# Shaping a minibinder against a pneumococcal ABC transporter protein

A surface that mixes charged groups, exposed backbone and hydrophobic side chains poses an awkward problem: a binder must cover the greasy parts without stranding polar groups away from water. Here that surface is a set of strands and loops on an ABC transporter ATP-binding protein from Streptococcus pneumoniae, possibly a single domain of it.

Target sequence: MATFIGRTNIIPANLEKRSDGAYIVFSDGYALRMPALDQVEEQAIHVSIRPEEFIKDESGDIEGTISDSVYLGLNTEYFIETGFASKIQVSEESTFEEELQKGNRIRLRINTQKLNIFSADGSQNLIKGVNHGM

Starting binder: NEEDIERALERIRKRRRIEELLEKIAEILKEYFDDDRVEFIIYLIEDLAENGTFDEYRMFEILGKFAKDDDQAYEIAERLWPLLEELEKLIHQ

The 93-residue binder initially meets the target through its first two helices. All structures and binding changes here are computed, not measured at the bench. Each mutant is built from, and compared with, the best design so far, called the incumbent.

## Mutant 1

Replacing K with Q at position 30, D with E at 34, E with K at 39 and Y with E at 43 yields a binder predicted to grip far less firmly. In the incumbent, E39 hydrogen-bonds to the target's T8, S48 and N116, while Y43 rests against the target's I10 and H46. Reversing one charge and swapping a ring for an acid could spoil both patches, but the mutant cannot be placed reliably enough to tell.

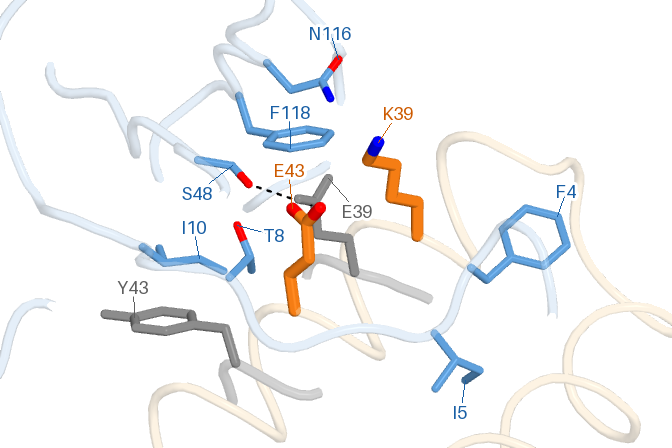
E to K at 39 and Y to E at 43 near the target's T8, I10, S48 and N116, with old side chains gray, new ones orange and target residues blue. Only one of the repeated predictions is pictured each time, with dashes for its possible hydrogen bonds; a bond that most other predictions lack is treated as absent in the text.

## Mutant 2

Against the incumbent, the mutant with R to I at position 16, V to L at 38, E to L at 39 and F to Q at 66 loses heavily on predicted affinity. No dependable complex emerges. Three of the original residues only graze the target, so suspicion falls on position 39, where leucine cannot make glutamate's hydrogen bonds.

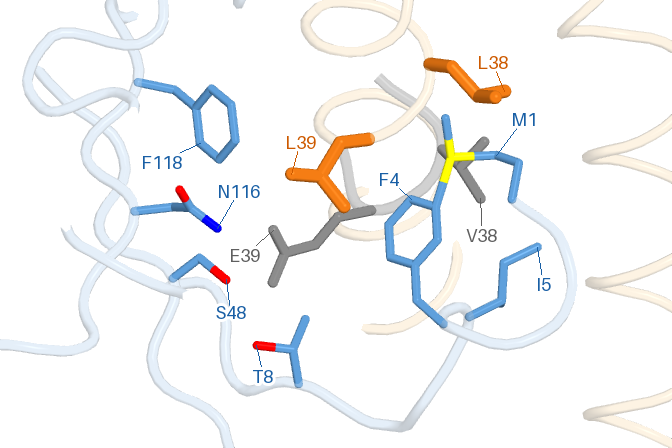
E to L at 39 and V to L at 38 near the target's I5, T8, S48 and N116.

## Mutant 3

Two changes are made: D to I at position 35 and Y to S at 43. Predicted binding declines. The binder's D35 lies against the target's I5, and serine is probably too small to cover the target's I10 as tyrosine does. The new arrangement is too uncertain to confirm this.

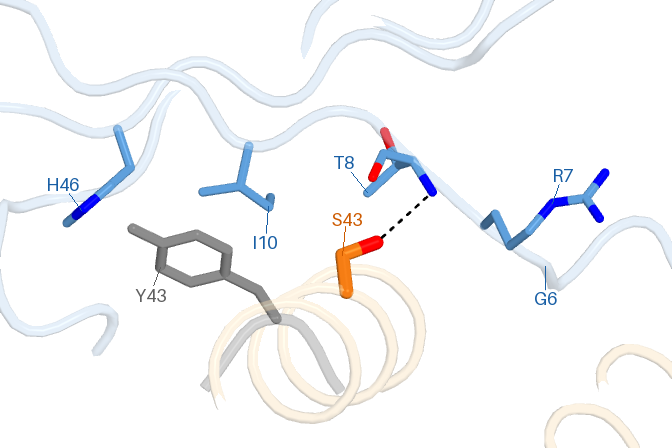
Y to S at 43 near the target's I10 and H46.

## Mutant 4

The bottom line on D to T at position 36, R to S at 37, F to L at 40 and Y to N at 43 is much poorer predicted binding. Together, these helix 2 residues cover the target's I10, H46 and F118 and hydrogen-bond to its S123 and N125. Removing two rings and two polar partners plausibly dismantles the patch, though the mutant's placement is unresolved.

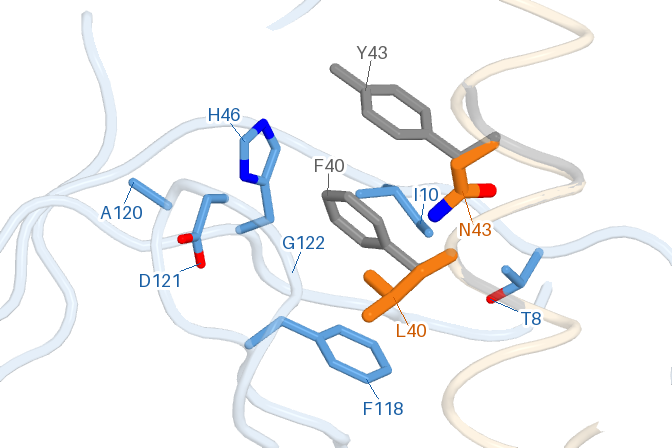
F to L at 40 and Y to N at 43, laid onto the incumbent's pose near the target's I10, H46 and F118.

## Mutant 5

With I to T at position 12, the binder is expected to bind about as well as before. Packing against the target's V70 gives way to a hydrogen bond with the backbone of its Y71, apparently an even trade. The incumbent keeps I12.

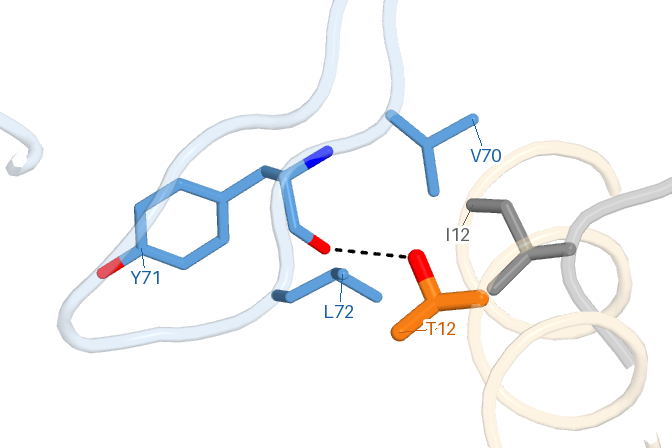
I to T at 12 beside the target's V70, Y71 and L72.

## Mutant 6

Put simply, E to S at position 19 with E to I at 39 makes the modelled binder stick far less tightly. Serine cannot preserve E19's salt bridge to the target's R7, and isoleucine cannot preserve E39's hydrogen bonds. Either loss could matter, and there is no trustworthy structure to consult.

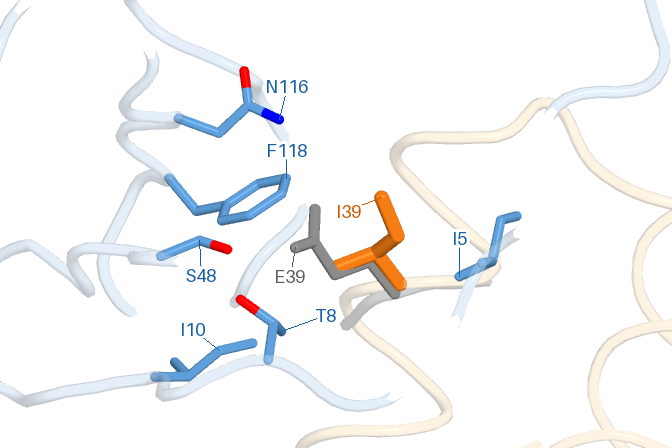
E to I at 39, laid onto the incumbent's pose near the target's T8, S48 and N116.

## Mutant 7

K to M at position 30 yields a binder predicted to grip more firmly, and it becomes the incumbent. Methionine keeps lysine's packing against the target's I5 but gives up a hydrogen bond to the T3 backbone. The binder's E39 also leaves the target's F118. An uncharged chain may suit I5 better, although the contacts alone do not explain the gain.

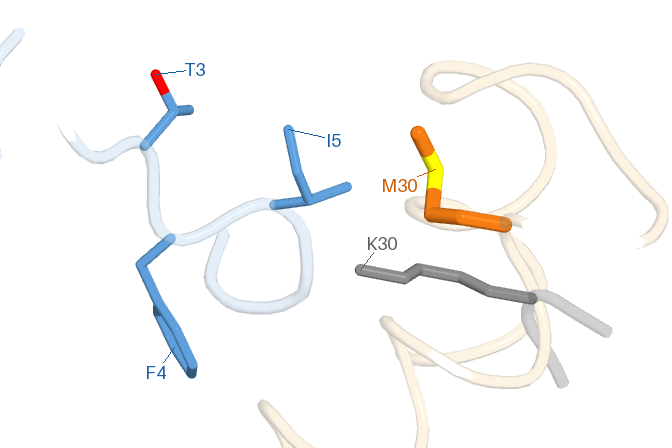
K to M at 30 beside the target's T3, F4 and I5.

## Mutant 8

The mutant with R to Q at position 37 and F to Y at 40 wins on predicted affinity, and both replacements carry forward. The binder's Y40 still covers the target's I10, F118 and G122, and now hydrogen-bonds to its H46. Meanwhile, Q37 drops arginine's bond to the target's S123 backbone, and Y43 leaves the target's H46. A ring with a polar tip seems suited to this partly polar patch, but neither replacement is tested alone.

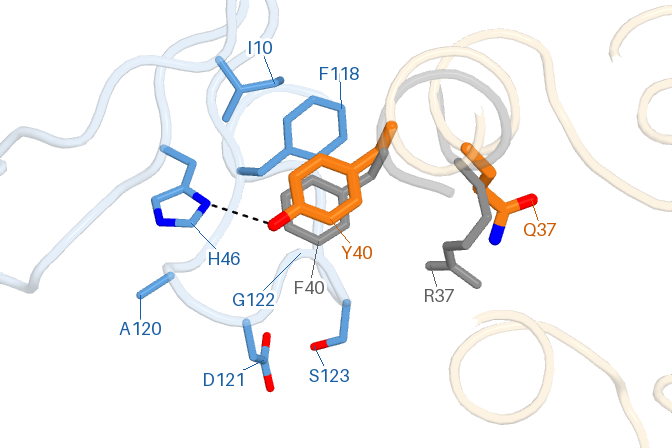
F to Y at 40 and R to Q at 37 near the target's I10, H46, F118 and S123.

## Mutant 9

Four changes are made: I to F at position 12, V to L at 38, I to N at 42 and Y to V at 43. Predicted binding falls sharply, and no credible docking results. Of the original residues, only Y43 makes substantial contact, with the target's I10. Losing that ring may hurt, as may disturbing the binder's own packing.

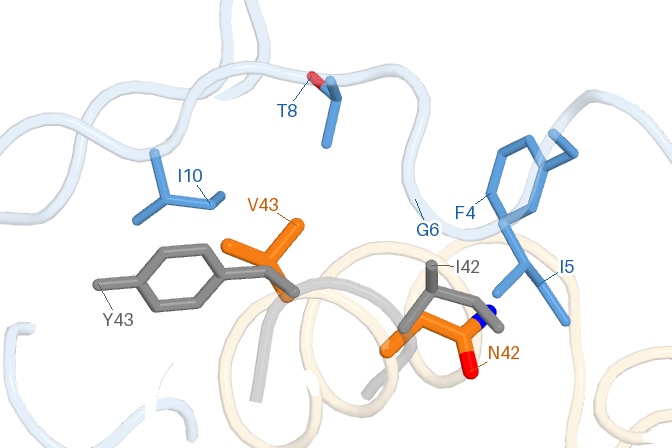
Y to V at 43 and I to N at 42 near the target's G6, T8 and I10.

## Mutant 10

The verdict on I to A at position 12, R to F at 15, L to Q at 22 and Y to W at 43 is improved predicted binding, and all four are kept. The binder's R15 pairs with the target's E77 but sits near the like-charged R7. Phenylalanine gives up that salt bridge, removes the likely repulsion and spreads over the target's V70, L72, E77 and F79.

On the binder's second helix, W43 reaches the target's H46 as well as I10. The binder's A12 remains peripheral, and its Q22 loses leucine's contact with the target's R7. Broader aromatic coverage is a reasonable explanation, though the credit cannot be divided.

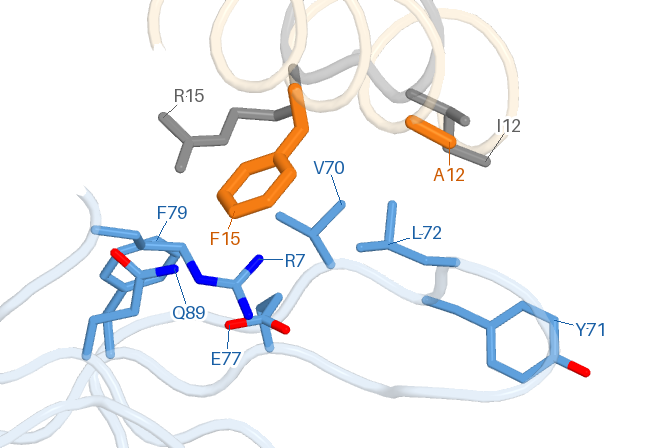
R to F at 15 and I to A at 12 near the target's R7, V70, L72, E77 and F79.

## Mutant 11

With A to R at position 8, E to D at 39, E to N at 46 and M to Y at 59, the binder is expected to bind better, and takes over as incumbent. Its R8 gains a salt bridge to the target's E99. Its D39 gives up hydrogen bonds to the target's S48 and N116, but pairs with both R7 and R50, where glutamate pairs only with R50. The binder's N46 meets the target's F4, while Y59 makes no lasting contact.

The pose also shifts, bringing the binder's R11 and F15 against the target's N-terminal residues. The gain may therefore reflect the whole rearrangement.

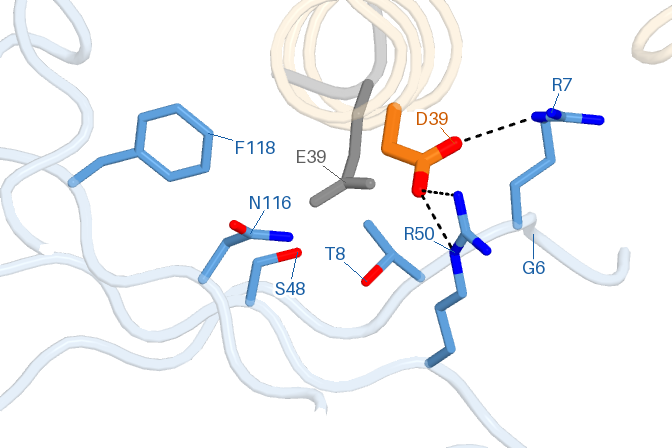
E to D at 39 near the target's R7, T8, S48 and R50.

## Mutant 12

Put simply, R to E at positions 8 and 11, F to E at 15 and E to R at 50 make the modelled binder stick far less tightly. The pose moves, and all three new glutamates sit clear of the target. Gone are salt bridges to the target's E99 and D68, which probably repel the new acids, and the ring's packing on its T3, F4, I5 and V70. The binder's R50 still touches the target's F4 but loses the hydrogen bond to T3.

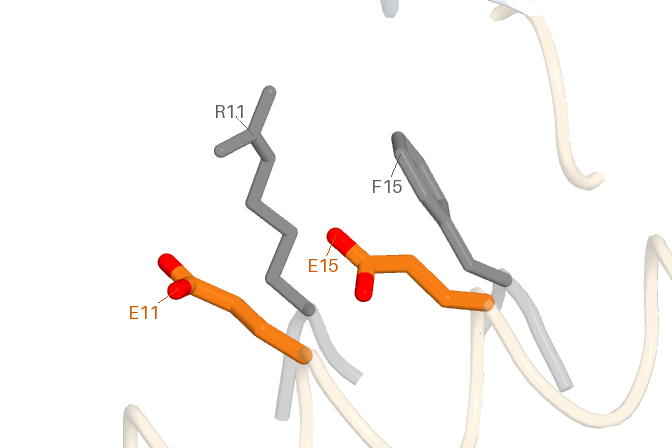
F to E at 15 and R to E at 11, with the old binder laid onto the new pose and no target residue near enough to draw.

## Mutant 13

N to H at position 1 with K to E at 68 yields a binder predicted to grip about as firmly. Both are loop positions without persistent target contact before or after, which fits the result. Neither replacement is kept.

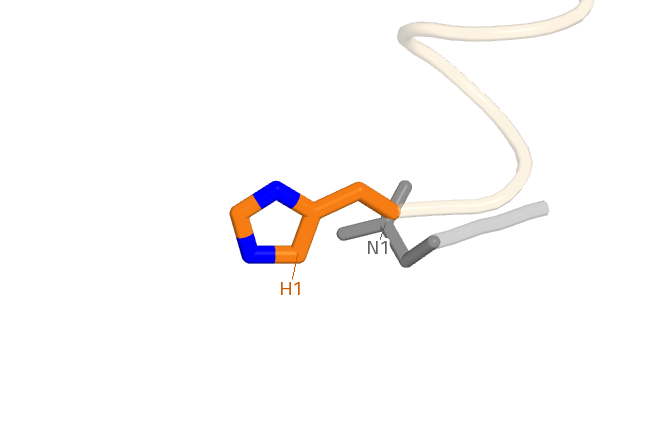
N to H at 1, with no target residue near enough to draw.

## Mutant 14

The mutant with A to L at position 12 and A to E at 26 loses heavily on predicted affinity. The binder's L12, like alanine, only brushes the target's Y71 and L72, while E26 gains a salt bridge to the target's R7. Elsewhere, the binder's R11, F15 and E19 lose contacts with the target's A2, F4 and I5, respectively. Added bulk may unsettle helix 1, but these changes do not clearly explain so large a drop.

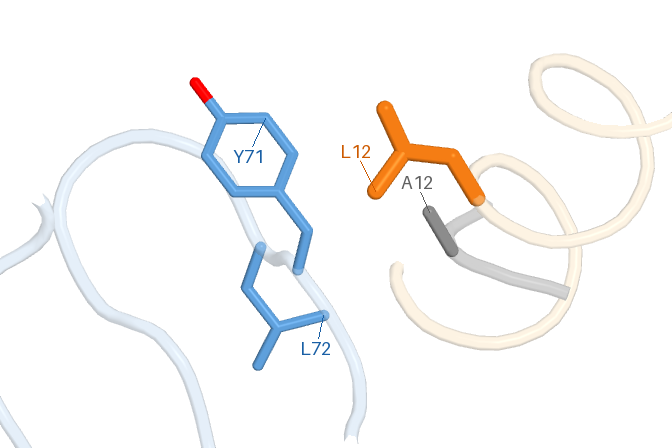
A to L at 12 beside the target's Y71 and L72.

## Mutant 15

One change is made: F to V at position 15. Predicted binding is essentially unchanged, so F15 stays. Valine keeps the target's I5 and V70, loses T3 and F4, and picks up L72. A hydrophobic side chain seems sufficient here, even without a ring.

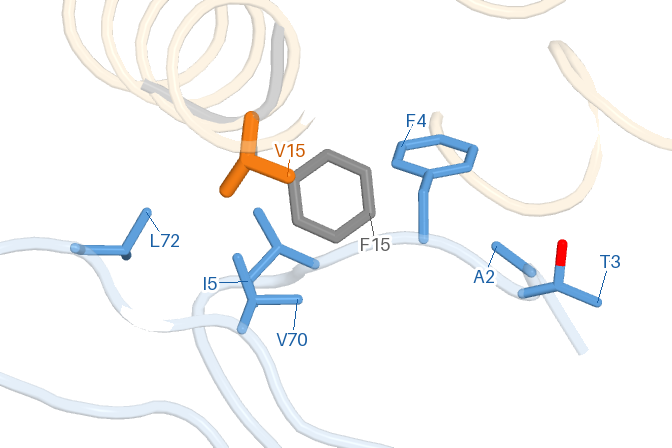
F to V at 15 near the target's T3, F4, I5, V70 and L72.

## Mutant 16

The bottom line on A to E at position 12 and D to E at 39 is poorer predicted binding. The binder's E12 remains peripheral. Its E39 recovers hydrogen bonds to the target's S48 and N116 but loses the R7 salt bridge, and the pose shifts, drawing the binder's R11 and F15 away from the target's first three residues. This largely undoes the shift in mutant 11, suggesting that acid length matters, although E12 may contribute.

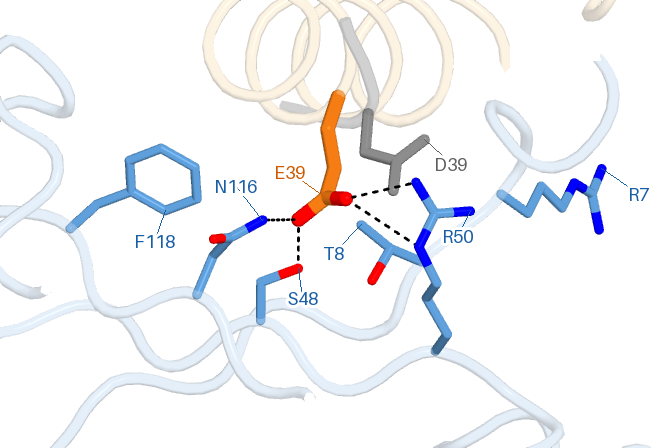
D to E at 39 near the target's R7, S48, R50 and N116.

## What this target wants

The best design overall is mutant 11, which also inherits the replacements of mutants 7, 8 and 10. It is predicted to bind far better than the starting binder, with a confidently modelled interface.

Final binder: NEEDIERRLERARKFRRIEELQEKIAEILMEYFDDDQVDYIIWLINDLAENGTFDEYRYFEILGKFAKDDDQAYEIAERLWPLLEELEKLIHQ

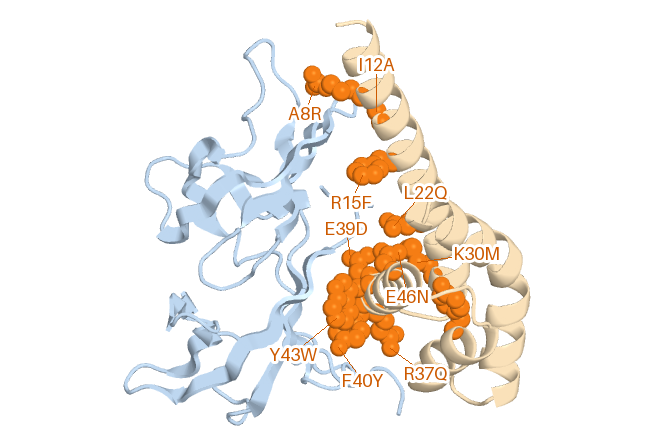
The final complex, with the target pale blue, the binder pale orange and side chains that differ from the start as orange spheres.

On helix 2, the predictions favor an acid at binder position 39, probably aspartate, to engage the target's R7 and R50. They also favor aromatics, Y at 40 and W at 43, over the target's I10, H46 and F118 patch. The binder's D35 and D36 add salt bridges to the target's R50 and K128.

On helix 1, they favor arginines at 8 and 11, facing the target's E99 and D68, and a hydrophobic residue at 15 against its I5 and V70. Methionine is preferred to lysine at 30, though it is not among the final interface contacts.

The predictions argue against removing the acid at 39, losing the ring at 43, or placing acids at 8, 11 and 15, and suggest caution with bulk at 12. These warnings all come from combined replacements, so each remains an inference about the individual position.